# Interface mutations in a nanobody against cyanobacterial magnesium chelatase

## Target, site and starting design

The target is magnesium chelatase from Cyanophyceae, possibly a single domain of it. The enzyme inserts magnesium into the porphyrin ring during chlorophyll synthesis. The binder is a 126-residue nanobody. All structures and outcomes below are computed, not measured.

Target sequence: MVNETFINDPEMRQRLMELNPHSFRRIVGTLLEVNGRGYWETSEENIAQLQELYQVIEDRIEGVSGG

Starting nanobody sequence: EVQLVESGGGLVQPGGSLRLSCAASGRTSSISAMAWFRQAPGQEREFVAGILWDIGVGLYADSVRGRFTNSRDNSKNTLYLQMNSLRAEDTAVYYCAAVLRSLKPITLDEEDMDYWGQGTLVTVSS

Here is the predicted structure of the unmutated complex.
């Protein structure tokens, strides 16, 4: 019903990261925002994965890996 | 420039159904999300439903989830809102809105919409 394919597809996540990490960050951030507002429902596991992914993308954009 | 034109509003009995349309024209490739808002007399405009353009994810306010379904017609560049099981409290002017691409997460706050349609009135008789 909701197209969440990238959350559970490591190859798609990697391709999106390489293609345009800024757009990927916007997509992930938007999903977290609309979930927090109650507009989009998904599992707690998916939310945890999106929160981790958001941080990974942020680190990629800032060029920081492990500090 | 993006232009949005709503249609499909009307008078319907409680429990009935109605389908709204929002035709987008102009630089529609710039759109990152489209949404339906509604405003009842004496109330602020509120989010109803929307779609994230790039990934096709549907969004719904709790009050309409399970009753309203949005969809996109690829061939007509049109967003639809199928409204089922209508109630008196669904009576409002319904607006289509669009958000353009940017680097910031989309909030779906009324203040952050880039373009608005004219609105179409839905009246559910009590």

Numbering runs sequentially along each chain and does not follow an antibody scheme.

The site is mostly helical. It is rich in positive charge (Arg15, Arg25, Arg26, Arg37), with nonpolar side chains between (Leu16, Ile27, Leu31, Val34). A loop adds Tyr39, Trp40 and the acidic Glu41.

In the starting design, binder CDR2 lays Leu52, Ile55, Val57 and Leu59 over the nonpolar surface, while Asp54 forms a salt bridge with target Arg26. In CDR3, Asp109 pairs with target Arg37 and Ile106 packs on target Thr30. Framework Arg65 pairs with target Glu41. Each step below is compared with the incumbent, the best design so far.

## Step 1: Val57Leu, Leu59Val, Thr107Arg

When Val57Leu and Leu59Val in CDR2 and Thr107Arg in CDR3 are modeled together, the complex is predicted to be essentially unaffected, and the incumbent stays. Val57 packs on target Leu31 and Trp40; Leu57 keeps only Trp40. Residue 59 keeps Val34 but exchanges Trp40 for Tyr39. Arg107 retains the backbone hydrogen bond to target Arg37 and packs on Glu33, yet brings like charge near Arg37. These gains and losses plausibly cancel.

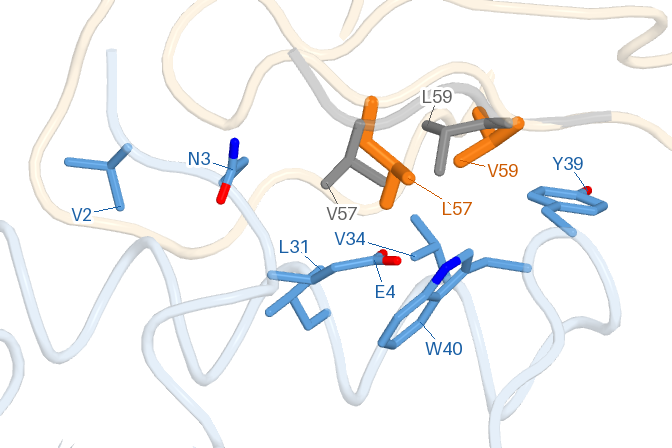
Close-up of Val57Leu and Leu59Val, with old side chains gray, new ones orange, and target residues including Leu31, Val34, Tyr39 and Trp40 blue. Dashes in these pictures mark polar contacts in a single prediction; the text counts only contacts that most of the models share.

## Step 2: Asp54Ile, Thr107Gly, Asp109Phe

Carrying Asp54Ile in CDR2 with Thr107Gly and Asp109Phe in CDR3, the binder is probably far weaker than the incumbent, which stays. Asp54 and Asp109 hold salt bridges with target Arg26 and Arg37. Ile54 finds no steady contact, and Phe109 only packs on Arg37. Gly107 keeps its backbone hydrogen bond to Arg37. Losing two acids that face arginines likely hurts, though their shares cannot be separated.

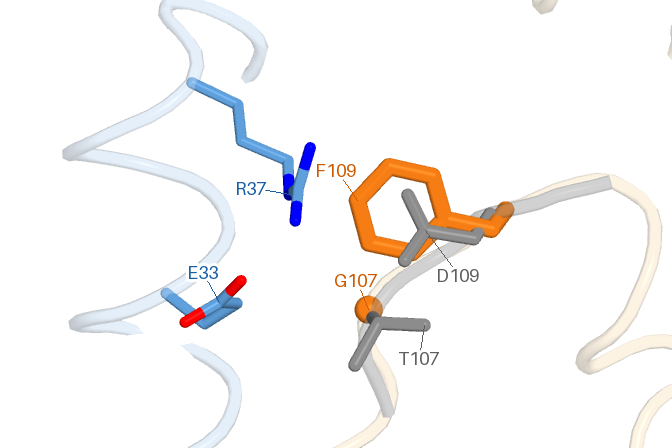
Close-up of Thr107Gly and Asp109Phe beside target Glu33 and Arg37.

## Step 3: Leu108Arg, Asp109Pro

The CDR3 pair Leu108Arg and Asp109Pro appears to compromise binding in the model, and the incumbent stays. Leu108 packs on target Tyr39, whereas Arg108 sits near Arg37 with the same charge. Pro109 takes up the Tyr39 contact but gives up the salt bridge with Arg37. Binder Glu110 now pairs with Arg37, which apparently does not make up for the unfavorable charge nearby.

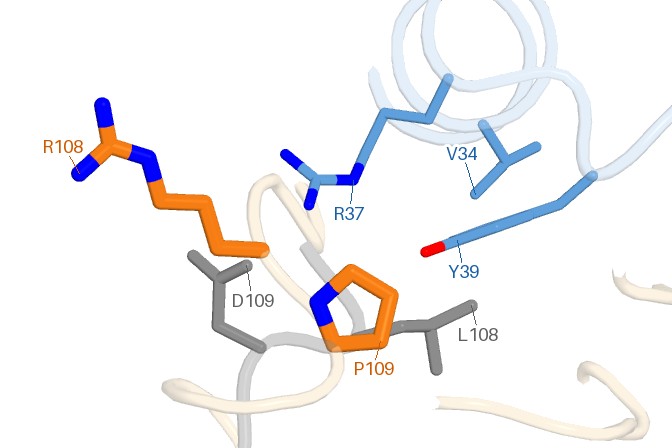
Close-up of Leu108Arg and Asp109Pro near target Val34, Arg37 and Tyr39.

## Step 4: Asp54Glu, Arg101Lys

When Asp54Glu in CDR2 and Arg101Lys in CDR3 are modeled, the complex is predicted to be stabilized, and this design becomes the incumbent. Glu54 keeps the salt bridge with target Arg26. Arg101 lies close to Arg26 as a like charge; Lys101 packs on it instead. Since lysine is also positive, charge alone does not explain the gain, and the contacts do not show which mutation matters more.

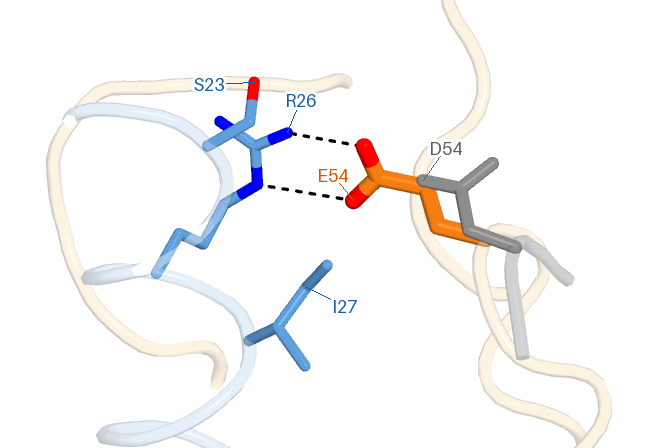
Close-up of Asp54Glu beside target Ser23, Arg26 and Ile27.

## Step 5: Gly56Asp, Leu103Asp, Leu108Pro

Carrying Gly56Asp in CDR2 with Leu103Asp and Leu108Pro in CDR3, the binder is probably stronger than the incumbent and replaces it. Gly56 makes no steady contact, and Asp56 only grazes target Arg15. Leu103 packs on His22; Asp103 hydrogen-bonds to it and adds a backbone hydrogen bond to Arg25. Pro108 keeps Tyr39 and adds Val34 and Arg37. Nearby, Ile55 gains Arg15 and Leu16, while Thr107 loses its backbone bond to Arg37. Adding acids to a basic surface may help, but the three mutations are not separated.

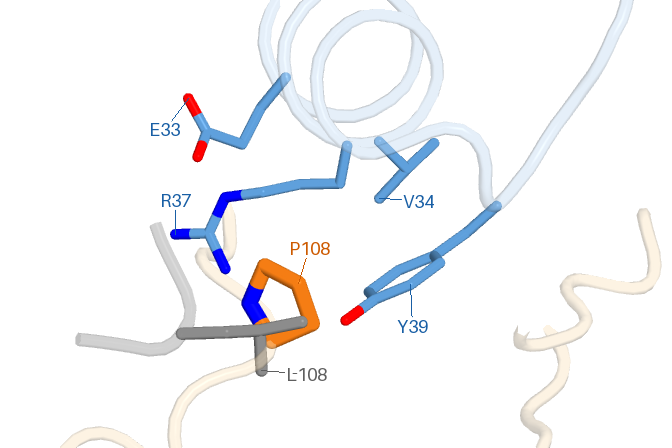
Close-up of Leu108Pro against target Glu33, Val34, Arg37 and Tyr39.

## Step 6: Trp53Ile, Val57Thr, Ser102Thr

Together, Trp53Ile and Val57Thr in CDR2 and Ser102Thr in CDR3 appear to boost predicted binding, giving a new incumbent. Residue 53 has no steady contact before or after. Val57 packs on target Met12 and Trp40, which Thr57 touches only lightly. Thr102 keeps the backbone hydrogen bond to Arg26. The mutated positions therefore do not explain the gain. Elsewhere, Asp103 acquires a salt bridge with Arg25, and binder Arg72 no longer crowds Arg15 with like charge, which may contribute.

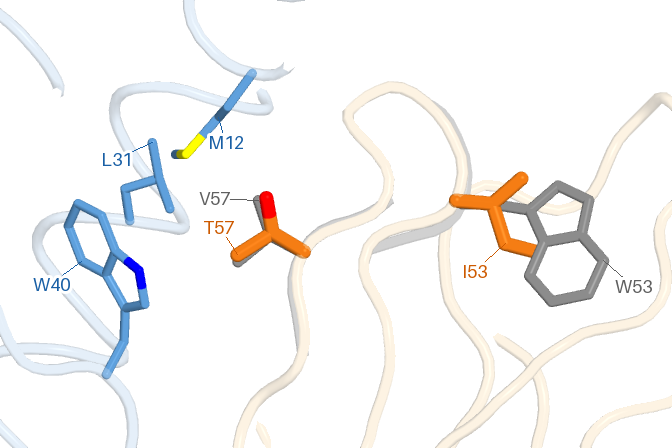
Close-up of Trp53Ile and Val57Thr near target Met12, Leu31 and Trp40.

## Step 7: Ile53Glu, Asp56Gly, Lys101Phe

When Ile53Glu and Asp56Gly in CDR2 and Lys101Phe in CDR3 are modeled, the complex is predicted to be strongly destabilized, and the incumbent stays. Glu53 still reaches nothing steadily, Gly56 drops the packing on target Arg15, and Phe101 keeps its packing on Arg26. Hydrogen bonds from CDR1 Ser32 to Arg26 and from Asp103 to His22 also vanish. This loss of polar contacts may explain the drop, but no single mutation can be blamed.

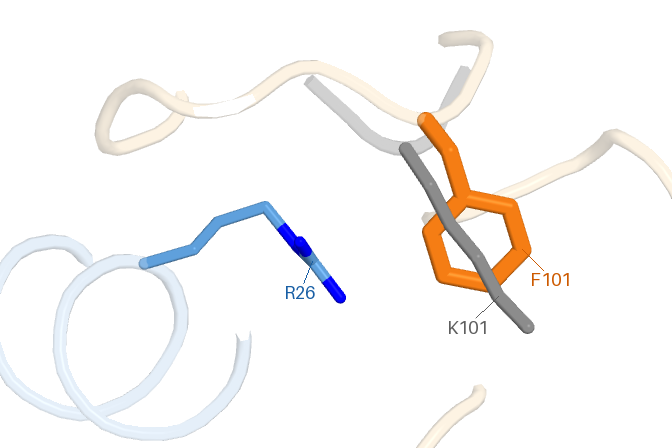
Close-up of Lys101Phe at target Arg26.

## Step 8: Thr102Val, Pro105Ile

Carrying Thr102Val and Pro105Ile, both in CDR3, the binder is probably far weaker than the incumbent, which stays. Val102 keeps the backbone hydrogen bond to target Arg26. Pro105 packs on Gly29 and Tyr54; Ile105 keeps Gly29 but trades Tyr54 for Glu33. These direct changes look modest. The larger losses lie elsewhere, including the Ser32 hydrogen bond to Arg26 and the Leu52 packing on Leu31, and may account for some of the drop.

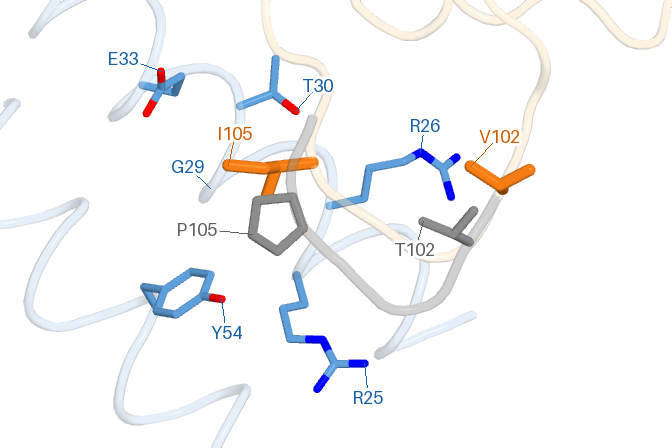
Close-up of Thr102Val and Pro105Ile near target Arg25, Arg26, Gly29, Thr30, Glu33 and Tyr54.

## Step 9: Ser32Gly, Ile55Glu

Ser32Gly in CDR1 with Ile55Glu in CDR2 appears to compromise predicted binding severely, and the incumbent stays. Ser32 hydrogen-bonds to target Arg26; Gly32 makes no steady contact. Ile55 packs on Arg15, Leu16, Ile27 and Leu31, of which Glu55 keeps only the last two. A charged side chain probably suits this largely nonpolar pocket poorly, though the lost serine contact may also matter.

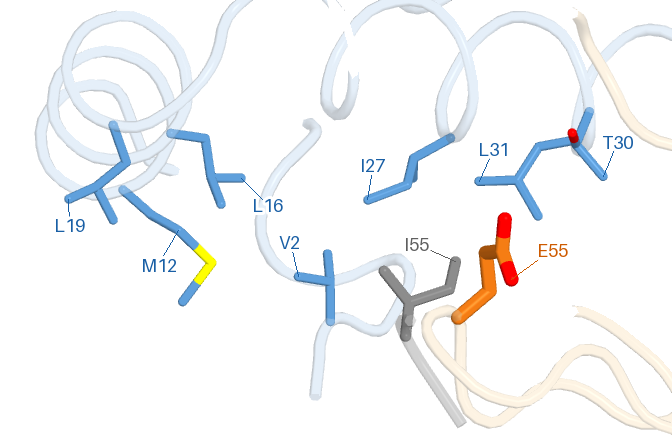
Close-up of Ile55Glu among target residues including Met12, Leu16, Ile27 and Leu31.

## Step 10: Ile106Ser, Asp109Tyr

When Ile106Ser and Asp109Tyr in CDR3 are modeled, the complex is predicted to be strongly destabilized, and the incumbent stays. Ser106 keeps the backbone hydrogen bond to target Thr30 but loses the side-chain packing there. Tyr109 hydrogen-bonds to Glu33 and packs on Arg37, but the salt bridge with Arg37 is gone. The likely cost is nonpolar packing at one position, ionic pairing at the other, or both.

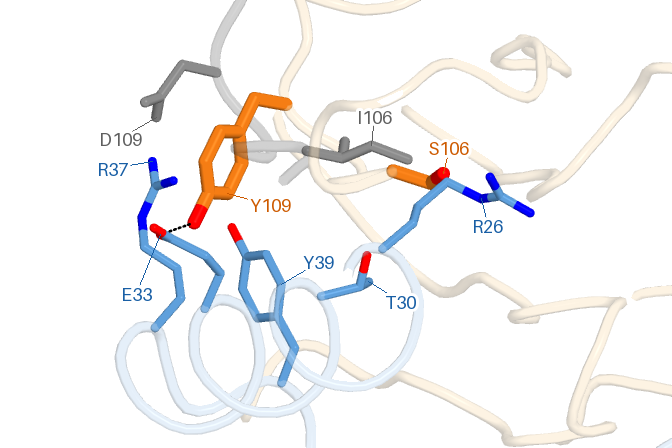
Close-up of Ile106Ser and Asp109Tyr near target Arg26, Thr30, Glu33, Arg37 and Tyr39.

## Step 11: Leu59Phe, Asp103Gln

Carrying Leu59Phe in CDR2 and Asp103Gln in CDR3, the binder is probably weaker than the incumbent, which stays. Phe59 keeps target Val34 and Trp40 and adds Tyr39. Gln103 packs on His22 and forms a backbone hydrogen bond to Arg25, but loses the hydrogen bond to His22 and the salt bridge with Arg25. Neutral glutamine cannot replace that ionic pairing, a plausible reason for the decline.

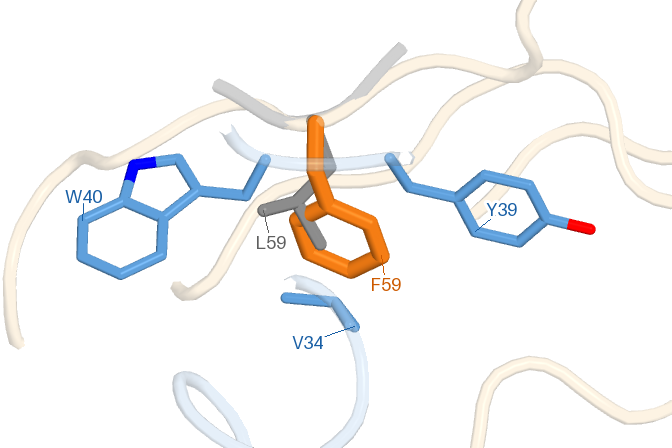
Close-up of Leu59Phe against target Val34, Tyr39 and Trp40.

## Step 12: Ile55Met, Asp109Lys

Ile55Met in CDR2 with Asp109Lys in CDR3 appears to compromise predicted binding severely, and the incumbent stays. Met55 keeps target Ile27 and Leu31 and adds Thr30 and a backbone-to-backbone hydrogen bond with Val2, but leaves Arg15 and Leu16. Lys109 still packs on Arg37, now with like charge in place of a salt bridge. That charge reversal is a likely contributor.

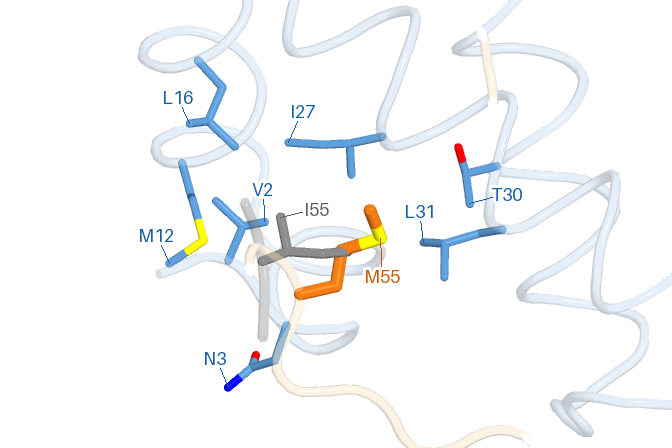
Close-up of Ile55Met near target residues including Val2, Leu16, Ile27, Thr30 and Leu31.

## Step 13: Ile55Thr, Lys101Arg, Asp109Ser

When Ile55Thr in CDR2 and Lys101Arg and Asp109Ser in CDR3 are modeled, the complex is predicted to be strongly destabilized, and the incumbent stays. Thr55 shifts to target Val2 and abandons all four residues Ile55 packs on. Arg101 still packs on Arg26, but with like charge close by. Ser109 merely grazes Arg37. Reduced nonpolar packing and a missing salt bridge probably both weigh here.

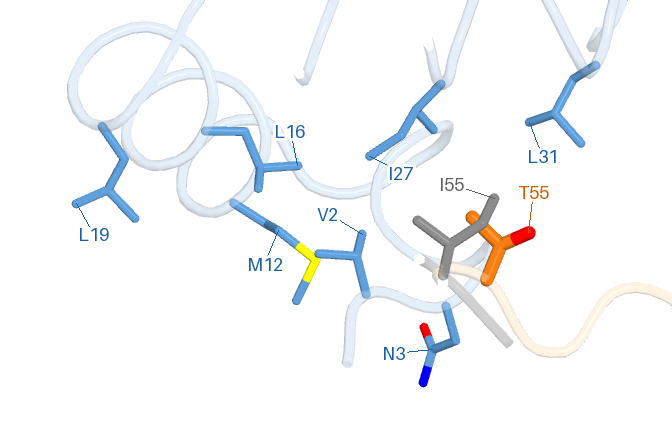
Close-up of Ile55Thr near target residues including Val2, Leu16, Ile27 and Leu31.

## Step 14: Ser32Asp, Ile55Phe

Carrying Ser32Asp in CDR1 and Ile55Phe in CDR2, the binder is probably weaker than the incumbent, which stays. Asp32 turns a hydrogen bond with target Arg26 into a salt bridge, but Glu54 loses its own salt bridge with Arg26. Phe55 keeps Arg15, Leu16 and Ile27, adds Phe6 and Met12, and drops Leu31. The new acid seems to replace an existing ionic pair rather than add one.

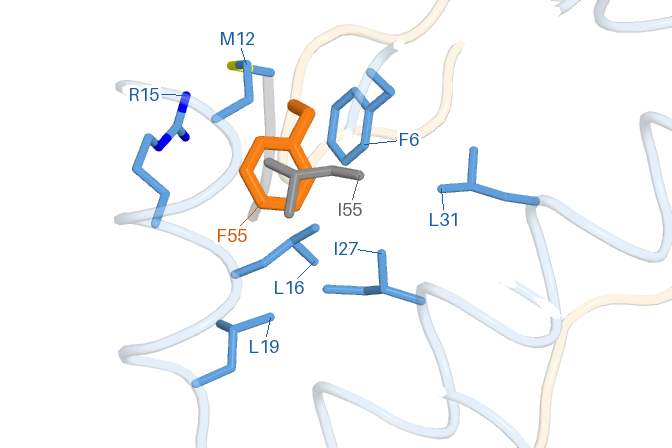
Close-up of Ile55Phe among target residues including Phe6, Met12, Arg15, Leu16 and Ile27.

## Step 15: Ile55Leu, Lys101Tyr, Pro105Trp

Ile55Leu in CDR2 with Lys101Tyr and Pro105Trp in CDR3 appears to compromise predicted binding severely, and the incumbent stays. Leu55 keeps target Ile27 and Leu31 but swaps Arg15 and Leu16 for Val2 and Asn3. Tyr101 adds a hydrogen bond to Ser23, and Trp105 adds Arg26, Thr30 and Glu33 to the proline's contacts. Ser32 loses its bond to Arg26. With so many contacts gained, the contacts alone do not explain so large a decline.

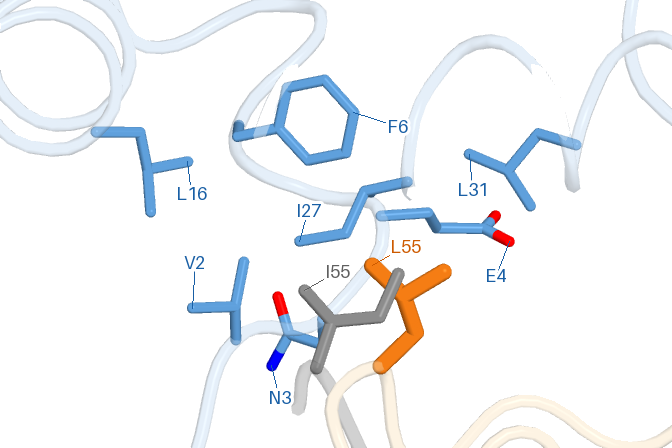
Close-up of Ile55Leu near target residues including Val2, Asn3, Leu16, Ile27 and Leu31.

## Step 16: Gly58Ser, Leu59Ile, Pro105Leu

When Gly58Ser and Leu59Ile in CDR2 and Pro105Leu in CDR3 are modeled, the complex is predicted to be strongly destabilized, and the incumbent stays. Ser58, like Gly58, has only light contact. Ile59 keeps target Val34 and Trp40 and adds Tyr39. Leu105 keeps Gly29 but trades Tyr54 for Arg26. Elsewhere, Asp103 loses its salt bridge with Arg25, a plausible part of the cost.

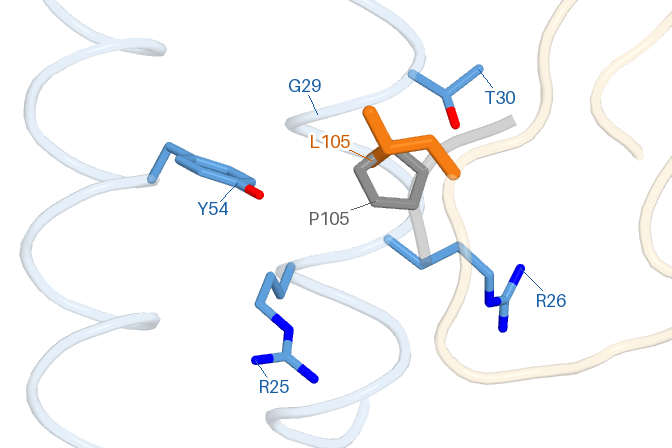
Close-up of Pro105Leu near target Arg25, Arg26, Gly29, Thr30 and Tyr54.

## Step 17: Glu54Asp, Asp103Arg, Asp109Glu

Carrying Glu54Asp in CDR2 with Asp103Arg and Asp109Glu in CDR3, the binder is probably far weaker than the incumbent, which stays. Asp54 keeps both the salt bridge with target Arg26 and the packing on Ile27, and Glu109 keeps the salt bridge with Arg37. Arg103, however, only grazes His22, Arg25 and Arg26. Placing positive charge among arginines is the likeliest cause, though not an isolated one.

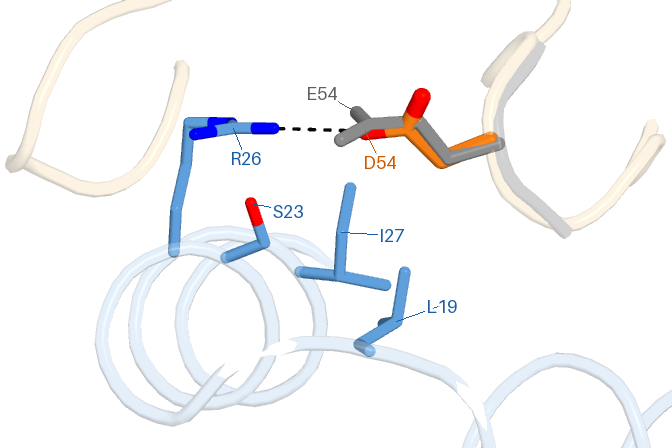
Close-up of Glu54Asp near target Leu19, Ser23, Arg26 and Ile27.

## Step 18: Leu52Phe, Thr102Ser

Leu52Phe in CDR2 with Thr102Ser in CDR3 appears to compromise predicted binding severely, and the incumbent stays. Phe52 packs on the same target residues as Leu52, Thr30 and Leu31, and Ser102 keeps the backbone hydrogen bond to Arg26. The direct contacts therefore do not explain the result. Asp103 does lose its salt bridge with Arg25, which may contribute.

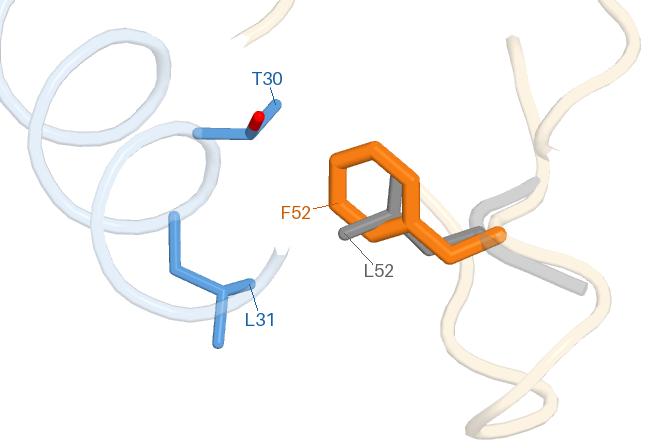
Close-up of Leu52Phe on target Thr30 and Leu31.

## Best design

The best design is the incumbent set at step 6, predicted to be far better than the start. It carries Trp53Ile, Asp54Glu, Gly56Asp, Val57Thr, Arg101Lys, Ser102Thr, Leu103Asp and Leu108Pro.

Best nanobody sequence: EVQLVESGGGLVQPGGSLRLSCAASGRTSSISAMAWFRQAPGQEREFVAGILIEIDTGLYADSVRGRFTNSRDNSKNTLYLQMNSLRAEDTAVYYCAAVLKTDKPITPDEEDMDYWGQGTLVTVSS

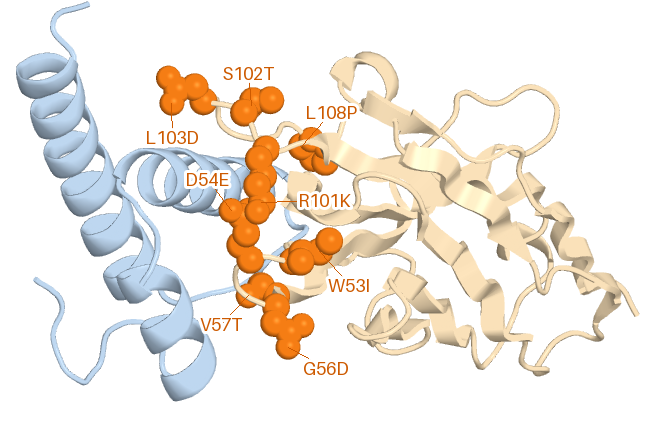
The whole complex, with the target pale blue, the binder pale orange, and side chains that differ from the start as orange spheres.

## What this target wants from a binder

The predictions favor acidic side chains facing the target's arginines: Glu54 toward Arg26, Asp103 toward Arg25 and His22, and Asp109 toward Arg37. At 54, aspartate also holds the salt bridge. At 109, every replacement falls in a losing set, although glutamate keeps the pairing and loses only alongside Asp103Arg. Small Ser32 supports Arg26 with a hydrogen bond; neither glycine nor aspartate there belongs to an improved design.

Between these charges, the site favors nonpolar side chains. Ile55 fits the pocket around Leu16, Ile27 and Leu31, and none of its five replacements is in a winning set. Leu52 and Ile106 cover Thr30, and Leu59 covers Val34 and Trp40, where valine is tolerated in one neutral combination. Pro105 and Pro108 appear to suit their places in CDR3. Framework Arg65, paired with Glu41, is never varied.

The main thing to avoid is extra positive charge near Arg25 or Arg37, as at 103, 108 and 109. Lys101 is an exception, packing on Arg26 in the best design. Larger side chains are no sure gain either, since added contacts at 59 and 105 accompany losses. Because every step combines mutations, these preferences remain predicted tendencies rather than isolated effects.